Researcher: The target is the glucose PTS transporter subunit EIIB: MTSSVWTAPGSDVKGQSEPSGAHGSAGWSQAHSQRGHAMSKAEKIIAGLGGAGNIVEVEACITRLRTEVKDASLVNEGALKAAGAHGVLAAGTAVQVIVGPEADTLAEDIEDLL

The starting binder is a nanobody, numbered sequentially along its chain: QVQLQESGGGLVQAGGSLRLSCAASGYTSNIEFLGWYRQAPGKEREFVAAIYGEDVRAYADSVKGRFTISRDNAKNTVYLQMNSLKPEDTAVYYCAAEVRRGGRWYDYWGQGTQVTVSS

This is the structural model for those sequences.
């Protein structure tokens, strides 16, 4: 079965879940560690947005994270791209991070860390 | 509701150029984000370029410097100028819009337009 097939609007396919474990989930060596202490993609994105305290709102939109931040000067586009963002649109405190088909999962992971 | 209609796809030789258009109709006054995505056979749909507001733009690294996104608000149309095309750019190109309505965000997508780059 094709695992990461993303389809047109109304898509019900989010890609495959990452494996997880007590201290060994995916990671990037992703196949095995859920929560080793390597920073997750969600944690890196939070840091690139200026930290959890800087984030007002996060919402997934197919392949994008739509965010609102408190202080736009804390947003680091280079860090977001290093975290795997394919593109960043920042207009004042409205920041959209293009992350690909895992956007729903990332938004949930980010919300859990806020 | 918003309807998006892409045009301008076709067959082009490597090194050539195409200009895609995406015309938006319907309730377009709240469109804040317009973007292009593409999907090659057997591949996941991927981000290409987007424009937010008047002139805030983002590009995927694979197209930066070759593709330019622009917007004509009077026509409610976004364009993707694609230069120096490569066979790797072969895909169906989709236009997408984000609209805020009733306190919620909605995405709308066009039907797609095929771009084929021959070597």
């Amino acid at each position: 079965m094709t695992s990461s097939v993303w389809t047109a609007p109304g898509s019900d396919v989010k890609g495959q879940s990452e494996p997880s474990g007590a201290h060994g989930s995916a990671g990037w060596s992703q196949a095995h560690s859920q929560r080793g202490h390597a920073m997750s993609k969600a944690e890196k994105i939070i840091a690139g947005l200026g930290g959890a305290g800087n984030i007002v709102e996060v919402e997934a939109c197919i392949t994008r994270l739509r965010t609102e931040v408190k202080d736009a000067s804390l947003v680091n586009e280079g860090a977001l791209k290093a975290a795997g963002a394919h593109g960043v649109l920042a207009a004042g405190t409205a920041v959209q991070v293009i992350v690909g088909p895992e956007a729903d999962t990332l938004a949930e992971d980010i919300e859990d860390l806020l | 509701q918003v309807q998006l209609q892409e045009s301008g796809g076709g067959l082009v030789q490597a090194g050539g150029s195409l200009r895609l258009s995406c015309a938006a109709s319907g309730y377009t006054s709240n469109i804040e984000f317009l973007g292009w995505y593409r999907q090659a056979p057997g591949k996941e749909r991927e981000f290409v370029a987007a424009i937010y507001g008047e002139d805030v733009r983002a590009y995927a690294d694979s197209v930066k410097g070759r593709f330019t996104i622009s917007r004509d608000n009077a026509k409610n149309t976004v364009y993707l100028q694609m230069n120096s095309l490569k066979p790797e750019d072969t895909a169906v190109y989709y236009c997408a819009a984000e609209v805020r309505r009733g306190g919620r965000w909605y995405d709308y997508w066009g039907q797609g337009t095929q771009v084929t780059v021959s070597s």

Where does it sit?

Modeller: The structures and binding effects described here are computed, not measured. The nanobody lies mainly across the target's strands. At a charged patch, binder Glu32, Glu98 and Asp107 form salt bridges with target Arg64 or Arg66, beside the target's Ile62–Thr63 loop. At a nonpolar patch, binder Phe33, Tyr52, Val56 and Ala58 gather around target Leu89, while framework Phe47 rests on target His86 and Ile98.

Researcher: Call the running best binder the template. What comes of phenylalanine 33 to leucine in CDR1, with tyrosine 52 to asparagine and alanine 58 to glycine in CDR2?

Modeller: Predicted binding is about unchanged, so the template stays. The smaller residues largely withdraw from target Leu89, but new packing elsewhere, including binder Val56 against target Ala91, may compensate.

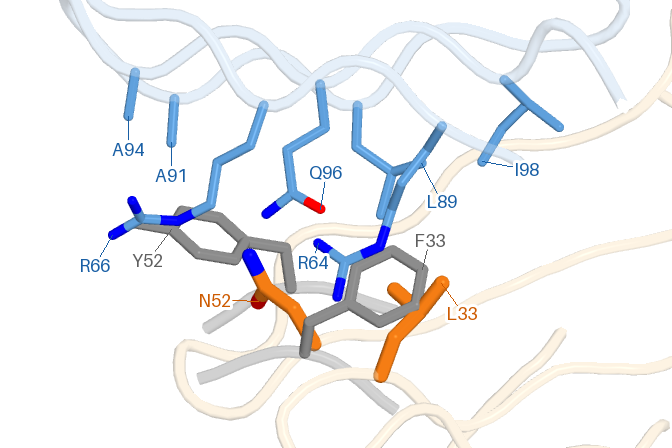
Phenylalanine 33 to leucine and tyrosine 52 to asparagine, old side chains gray and new orange, with target residues including Arg64 and Leu89 in blue. The close-ups each come from a single predicted structure, whose polar contacts are dashed; only those that persist from model to model count as bonds in the text.

Researcher: And phenylalanine 33 to methionine, tyrosine 59 to leucine in CDR2, and aspartate 107 to tyrosine in CDR3?

Modeller: That variant scores far below the template, and cannot be placed reliably. Tyrosine cannot keep Asp107's salt bridge to target Arg64 and may crowd the neighbouring loop, though any of the mutations could be responsible.

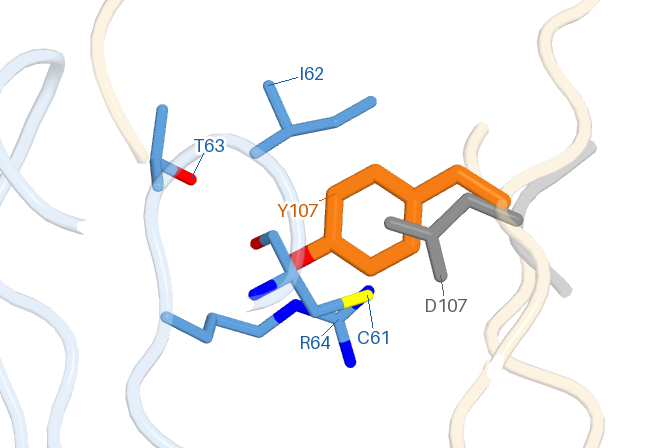
Aspartate 107 to tyrosine, laid onto the template's pose, near target Ile62 and Arg64.

Researcher: What about tyrosine 52 to aspartate with aspartate 107 to methionine?

Modeller: Predicted binding is improved, and this becomes the template. Binder Asp52 still meets target Leu89 and adds a hydrogen bond to Gln96. Binder Met107 gives up the Arg64 salt bridge and lays its flexible, nonpolar chain against target Ile62 and Thr63. The pose shifts, pairing framework Lys64 with target Glu77 but costing binder Tyr37 its hydrogen bond to Thr63. Neither mutation can take sole credit.

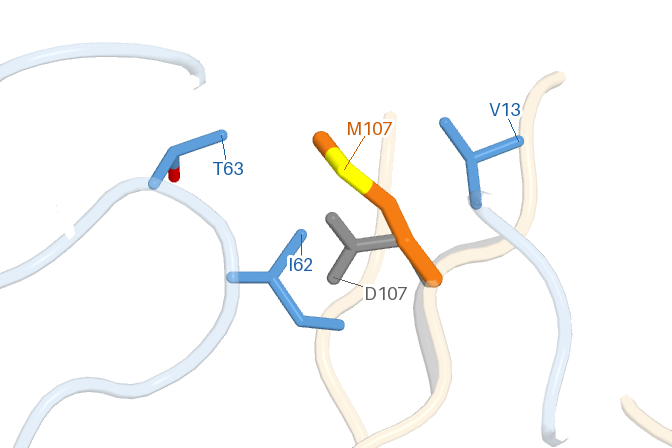
Aspartate 107 to methionine beside target Ile62 and Thr63, with the old binder laid onto the new pose.

Researcher: How do arginine 57 to tyrosine, tyrosine 59 to phenylalanine and tyrosine 106 to arginine fare?

Modeller: They score about level with the template, which stays. Binder positions 57 in CDR2 and 106 in CDR3 only graze the target before and after, which may explain the tolerance. Position 59 loses a backbone hydrogen bond to target Lys81 without evident net cost.

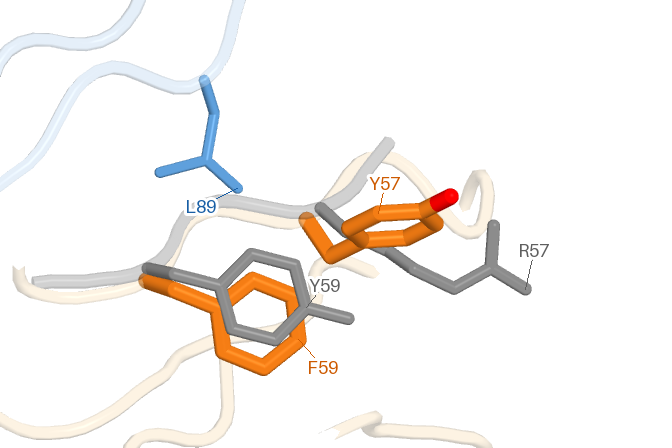
Tyrosine 59 to phenylalanine and arginine 57 to tyrosine, with target Leu89.

Researcher: And phenylalanine 33 to leucine, arginine 57 to threonine and, in CDR3, arginine 100 to lysine?

Modeller: The modelled interaction is essentially unchanged, and none is kept. Binder Leu33 holds target Arg64 and Leu89 but no longer reaches Ile98. Binder Lys100 preserves the salt bridge to target Glu59 while avoiding the like charge of Arg66, so small effects may cancel.

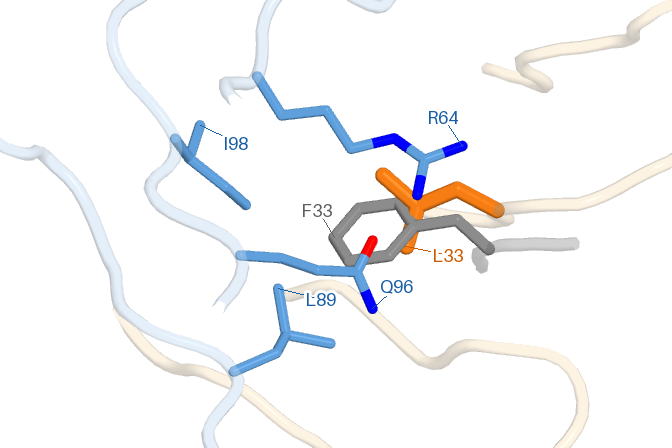
Phenylalanine 33 to leucine among target Arg64, Leu89 and Ile98.

Researcher: What happens with glutamate 98 to tryptophan and tyrosine 108 to glutamine, both in CDR3?

Modeller: Predicted binding is sharply reduced, with no dependable pose. In the template, Glu98 packs against target Ile62, hydrogen-bonds to Thr63 and pairs with Arg64. A bulky, neutral ring cannot reproduce that combination. Binder Tyr108 has no lasting contact, making position 98 the likelier cause.

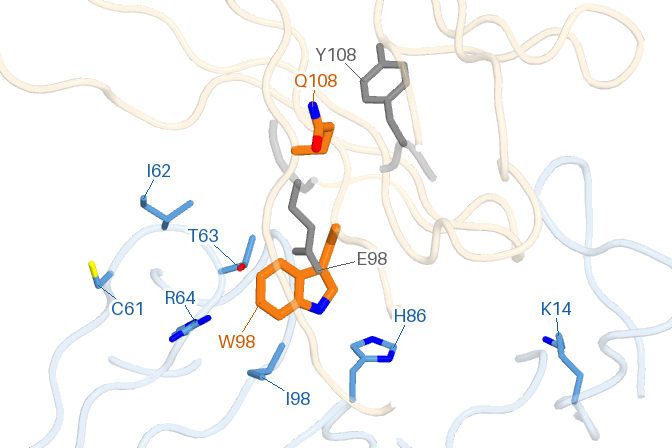
Glutamate 98 to tryptophan and tyrosine 108 to glutamine, with target Ile62, Thr63 and Arg64.

Researcher: What of phenylalanine 33 to glutamine, valine 56 to tryptophan and glutamate 98 to serine?

Modeller: The variant is inferior by the score, and docks differently. Binder Gln33 now hydrogen-bonds to target Cys61 and Thr63, while position 56 leaves target Leu89 and Ala91 for a surface including His86. Short, neutral Ser98 loses the salt bridge to target Arg64. The new contacts apparently fall short of the old.

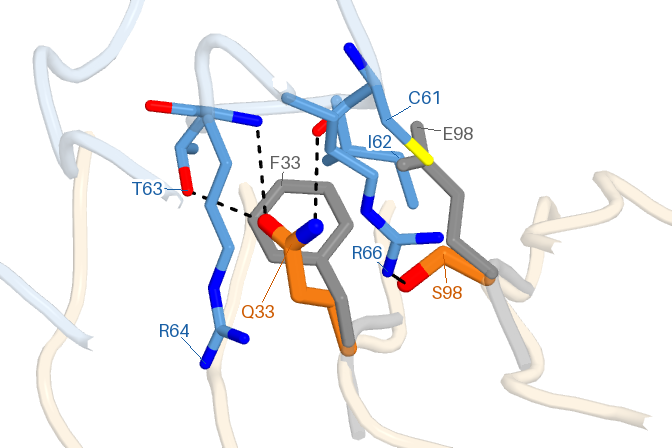
Phenylalanine 33 to glutamine and glutamate 98 to serine near target Thr63 and Arg64, with the old binder laid onto the new pose.

Researcher: And glutamate 98 to tyrosine, arginine 100 to asparagine and arginine 104 to valine?

Modeller: These are predicted to diminish binding greatly, and the placement becomes uncertain. They remove the binder charges that pair with target Arg64 and Glu59, a plausible cause, since binder Arg104 makes no stable contact.

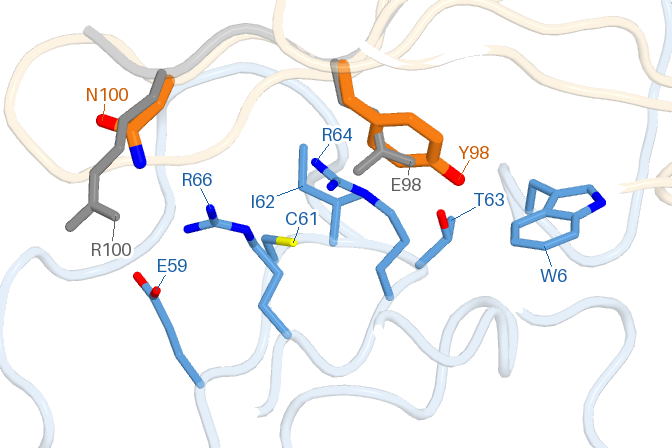
Glutamate 98 to tyrosine and arginine 100 to asparagine, laid onto the template's pose, near target Glu59 and Arg64.

Researcher: Suppose phenylalanine 33 to leucine and arginine 57 to threonine come with alanine 58 to glycine?

Modeller: That scores above the template and replaces it. Binder Leu33 keeps only target Arg64, Gly58 gives up close packing on target Gly87 through Leu89, and Thr57 remains peripheral. Meanwhile binder Ala50 settles against target Leu89 as Asp52 leaves it, and Val56 gains target Ala90. Smaller side chains may let CDR2 reseat. Each mutation also appears in a variant with no gain, so the combination seems to matter.

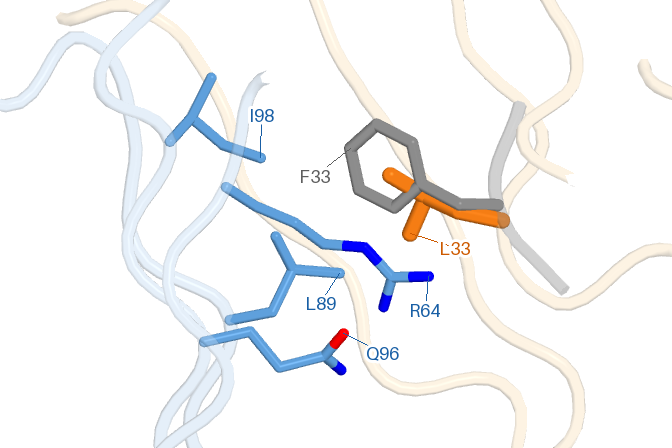
Phenylalanine 33 to leucine, with target Arg64, Leu89 and Gln96.

Researcher: How about glutamate 32 to aspartate in CDR1, valine 56 to proline and glycine 58 to alanine?

Modeller: The modelled interaction gets weaker. Binder Asp32 gains salt bridges to target Arg64 and Arg66, and Ala58 recovers its packing. However, binder Pro56 loses target Ala90, Ala50 loses Leu89, and Phe47 loses Gly87. A poorer fit along that strand may outweigh the charge pairing.

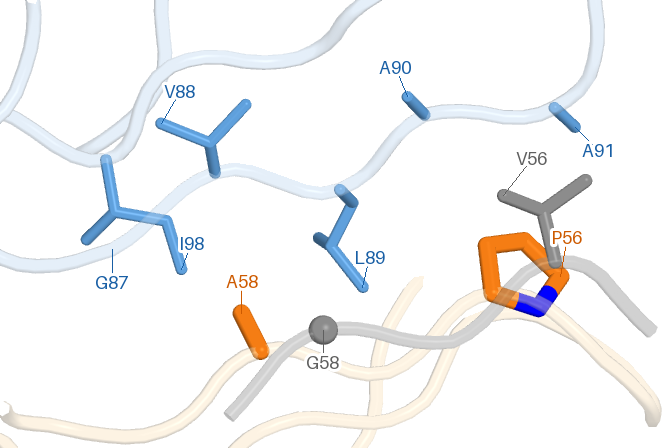
Valine 56 to proline and glycine 58 to alanine along target Gly87 through Ala91.

Researcher: And glutamate 32 to aspartate with asparagine 30 to alanine and glycine 102 to arginine?

Modeller: This set is predicted to boost binding, and is carried forward. Binder Glu32 only skims the target's arginines in the template, whereas the shorter Asp32 pairs with Arg64. Binder positions 30 in CDR1 and 102 in CDR3 make no persistent contact either way, so the salt bridge is the likeliest explanation, though it is not isolated.

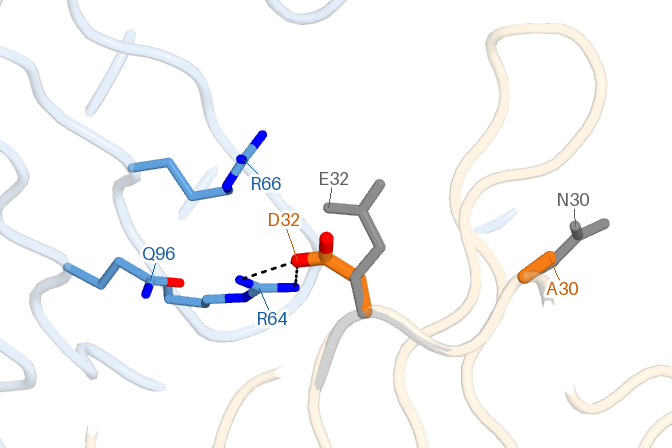
Glutamate 32 to aspartate and asparagine 30 to alanine, with target Arg64 and Arg66 and the old binder laid onto the new pose.

Researcher: What follows from glutamate 98 to phenylalanine, arginine 104 to phenylalanine and methionine 107 to glutamine?

Modeller: The variant is far inferior by the score, with no trustworthy pose. It removes the carboxylate serving target Thr63 and Arg64 and makes a partner of target Ile62 more polar. Either could hurt.

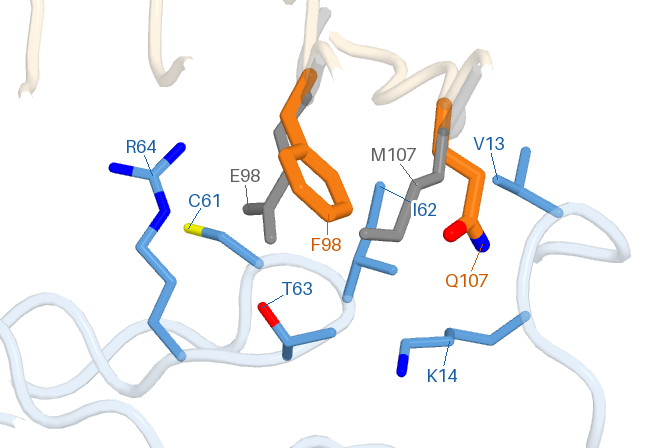
Methionine 107 to glutamine and glutamate 98 to phenylalanine, laid onto the template's pose, near target Ile62 and Arg64.

Researcher: And aspartate 52 to leucine with arginine 100 to methionine?

Modeller: Predicted binding is greatly reduced. Binder Leu52 touches target Gln96 but cannot hydrogen-bond as aspartate does, and Met100 loses the salt bridge to target Glu59. Escaping the like charge of target Arg66 apparently does not repay those polar contacts.

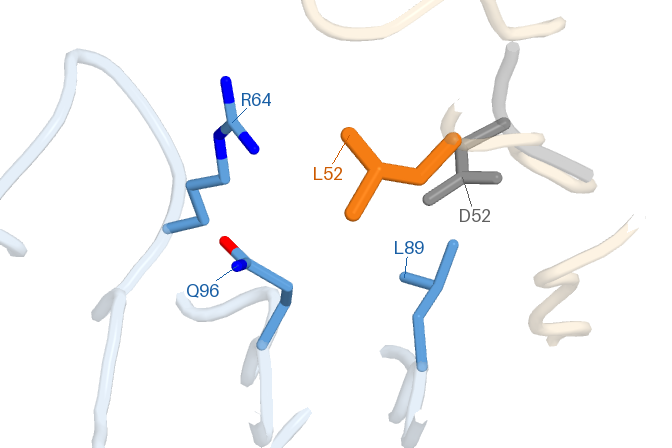
Aspartate 52 to leucine, with target Arg64, Leu89 and Gln96.

Researcher: What about aspartate 32 to glutamate, glycine 58 to valine and glutamate 98 to tyrosine?

Modeller: The modelled interaction gets much weaker, and no reliable pose emerges. That matches the other variants with an aromatic residue at binder position 98, although branched Val58 might also crowd the target's strand.

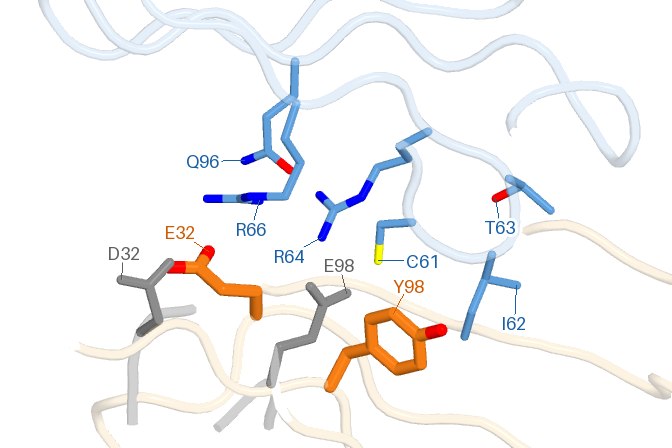
Glutamate 98 to tyrosine and aspartate 32 to glutamate near target Thr63, Arg64 and Arg66.

Researcher: How do alanine 30 to serine, arginine 100 to lysine and methionine 107 to glutamate compare?

Modeller: They score below the template. Binder Ser30 stays off the interface and Lys100 keeps target Glu59. Binder Glu107 loses target Thr63 and sets a charge against nonpolar Ile62, which is probably unfavorable. Framework Lys64 also loses its salt bridge to target Glu77.

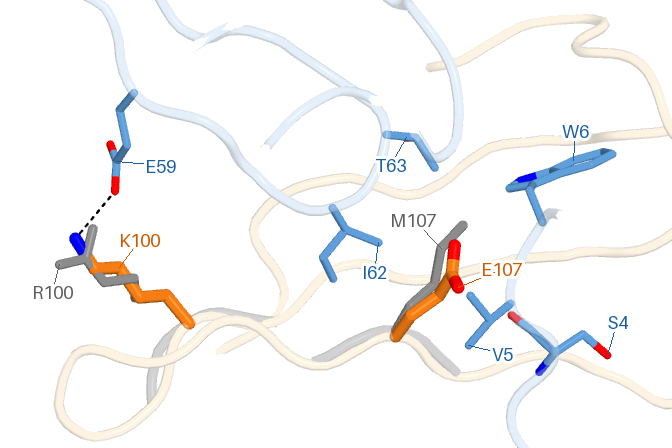
Methionine 107 to glutamate and arginine 100 to lysine near target Glu59 and Ile62, with the old binder laid onto the new pose.

Researcher: And alanine 50 to tyrosine with tyrosine 106 to leucine?

Modeller: The pair is predicted to diminish binding severely, leaving the pose unresolved. Binder Ala50 sits directly against target Leu89, where a ring probably lacks room. Position 106 hardly meets the target and seems less likely to be responsible.

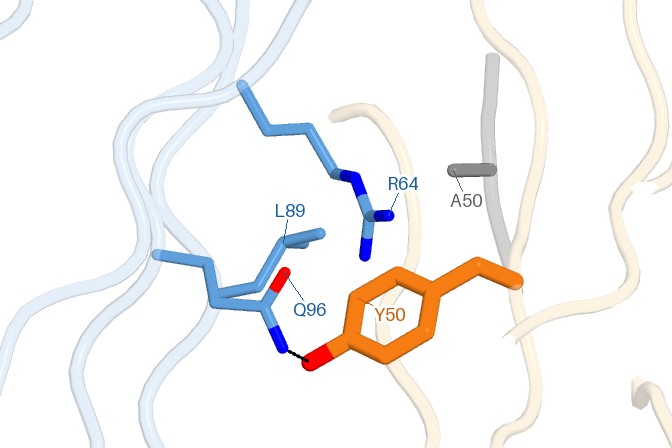
Alanine 50 to tyrosine, with target Arg64, Leu89 and Gln96.

Researcher: What of tryptophan 105 to arginine, tyrosine 106 to alanine and methionine 107 to isoleucine?

Modeller: This CDR3 variant scores far below the template. Binder Arg105 gains a salt bridge to target Glu59 but loses tryptophan's packing on Arg66, and Ile107 no longer reaches target Thr63. Binder Ala106 remains marginal. The broad ring and longer methionine may cover this surface better.

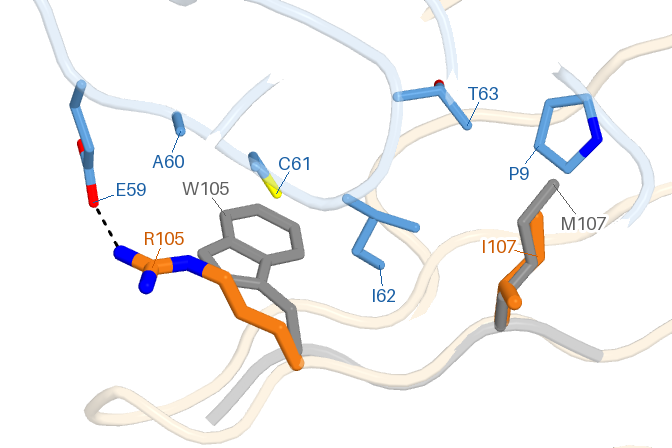
Tryptophan 105 to arginine and methionine 107 to isoleucine near target Glu59 and Ile62, with the old binder laid onto the new pose.

Researcher: And aspartate 32 to glutamate, valine 56 to alanine and arginine 100 to glutamate?

Modeller: Predicted binding is reduced. Binder Glu32 switches from target Arg64 to Arg66, Ala56 scarcely reaches target Leu89 through Ala91, and Glu100 loses the pairing with target Glu59, whose charge it now shares. Each could contribute.

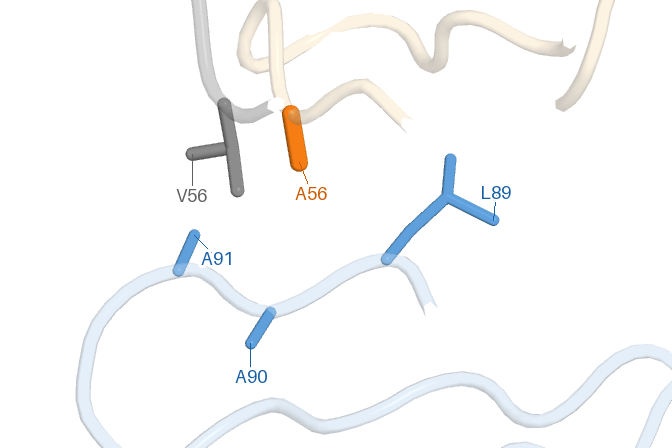
Valine 56 to alanine beside target Leu89, Ala90 and Ala91.

Researcher: Which design is best overall?

Modeller: The template carrying Ala30, Asp32, Leu33, Asp52, Thr57, Gly58, Arg102 and Met107. It scores far above the start, with a confidently predicted interface: QVQLQESGGGLVQAGGSLRLSCAASGYTSAIDLLGWYRQAPGKEREFVAAIDGEDVTGYADSVKGRFTISRDNAKNTVYLQMNSLKPEDTAVYYCAAEVRRRGRWYMYWGQGTQVTVSS

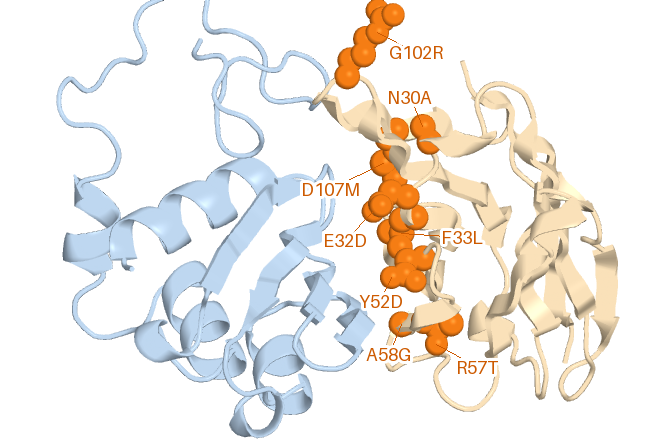
The final complex, target pale blue and binder pale orange, with side chains that differ from the start as orange spheres.

Researcher: What does this target want from a binder?

Modeller: The predictions favor carboxylates facing target Arg64, from binder Asp32 and especially Glu98. Every variant replacing Glu98 scores lower, though always alongside other mutations. They also favor a hydrogen-bonding side chain at binder 52 for target Gln96, and a positive charge at binder 100 for target Glu59. Binder Asp61 and Lys64 add salt bridges to the target helix, at Lys81 and Glu77 respectively.

For packing, they favor binder Trp105 and Met107 around target Ile62, and Phe47 against target His86 and Ile98. Along the target's Leu89 strand, they prefer valine at binder 56 with small residues at 50 and 58. They disfavor aromatic rings at binder 98 or 50, a polar or charged residue at 107, and trading the polar contacts at 52 and 100 for nonpolar ones.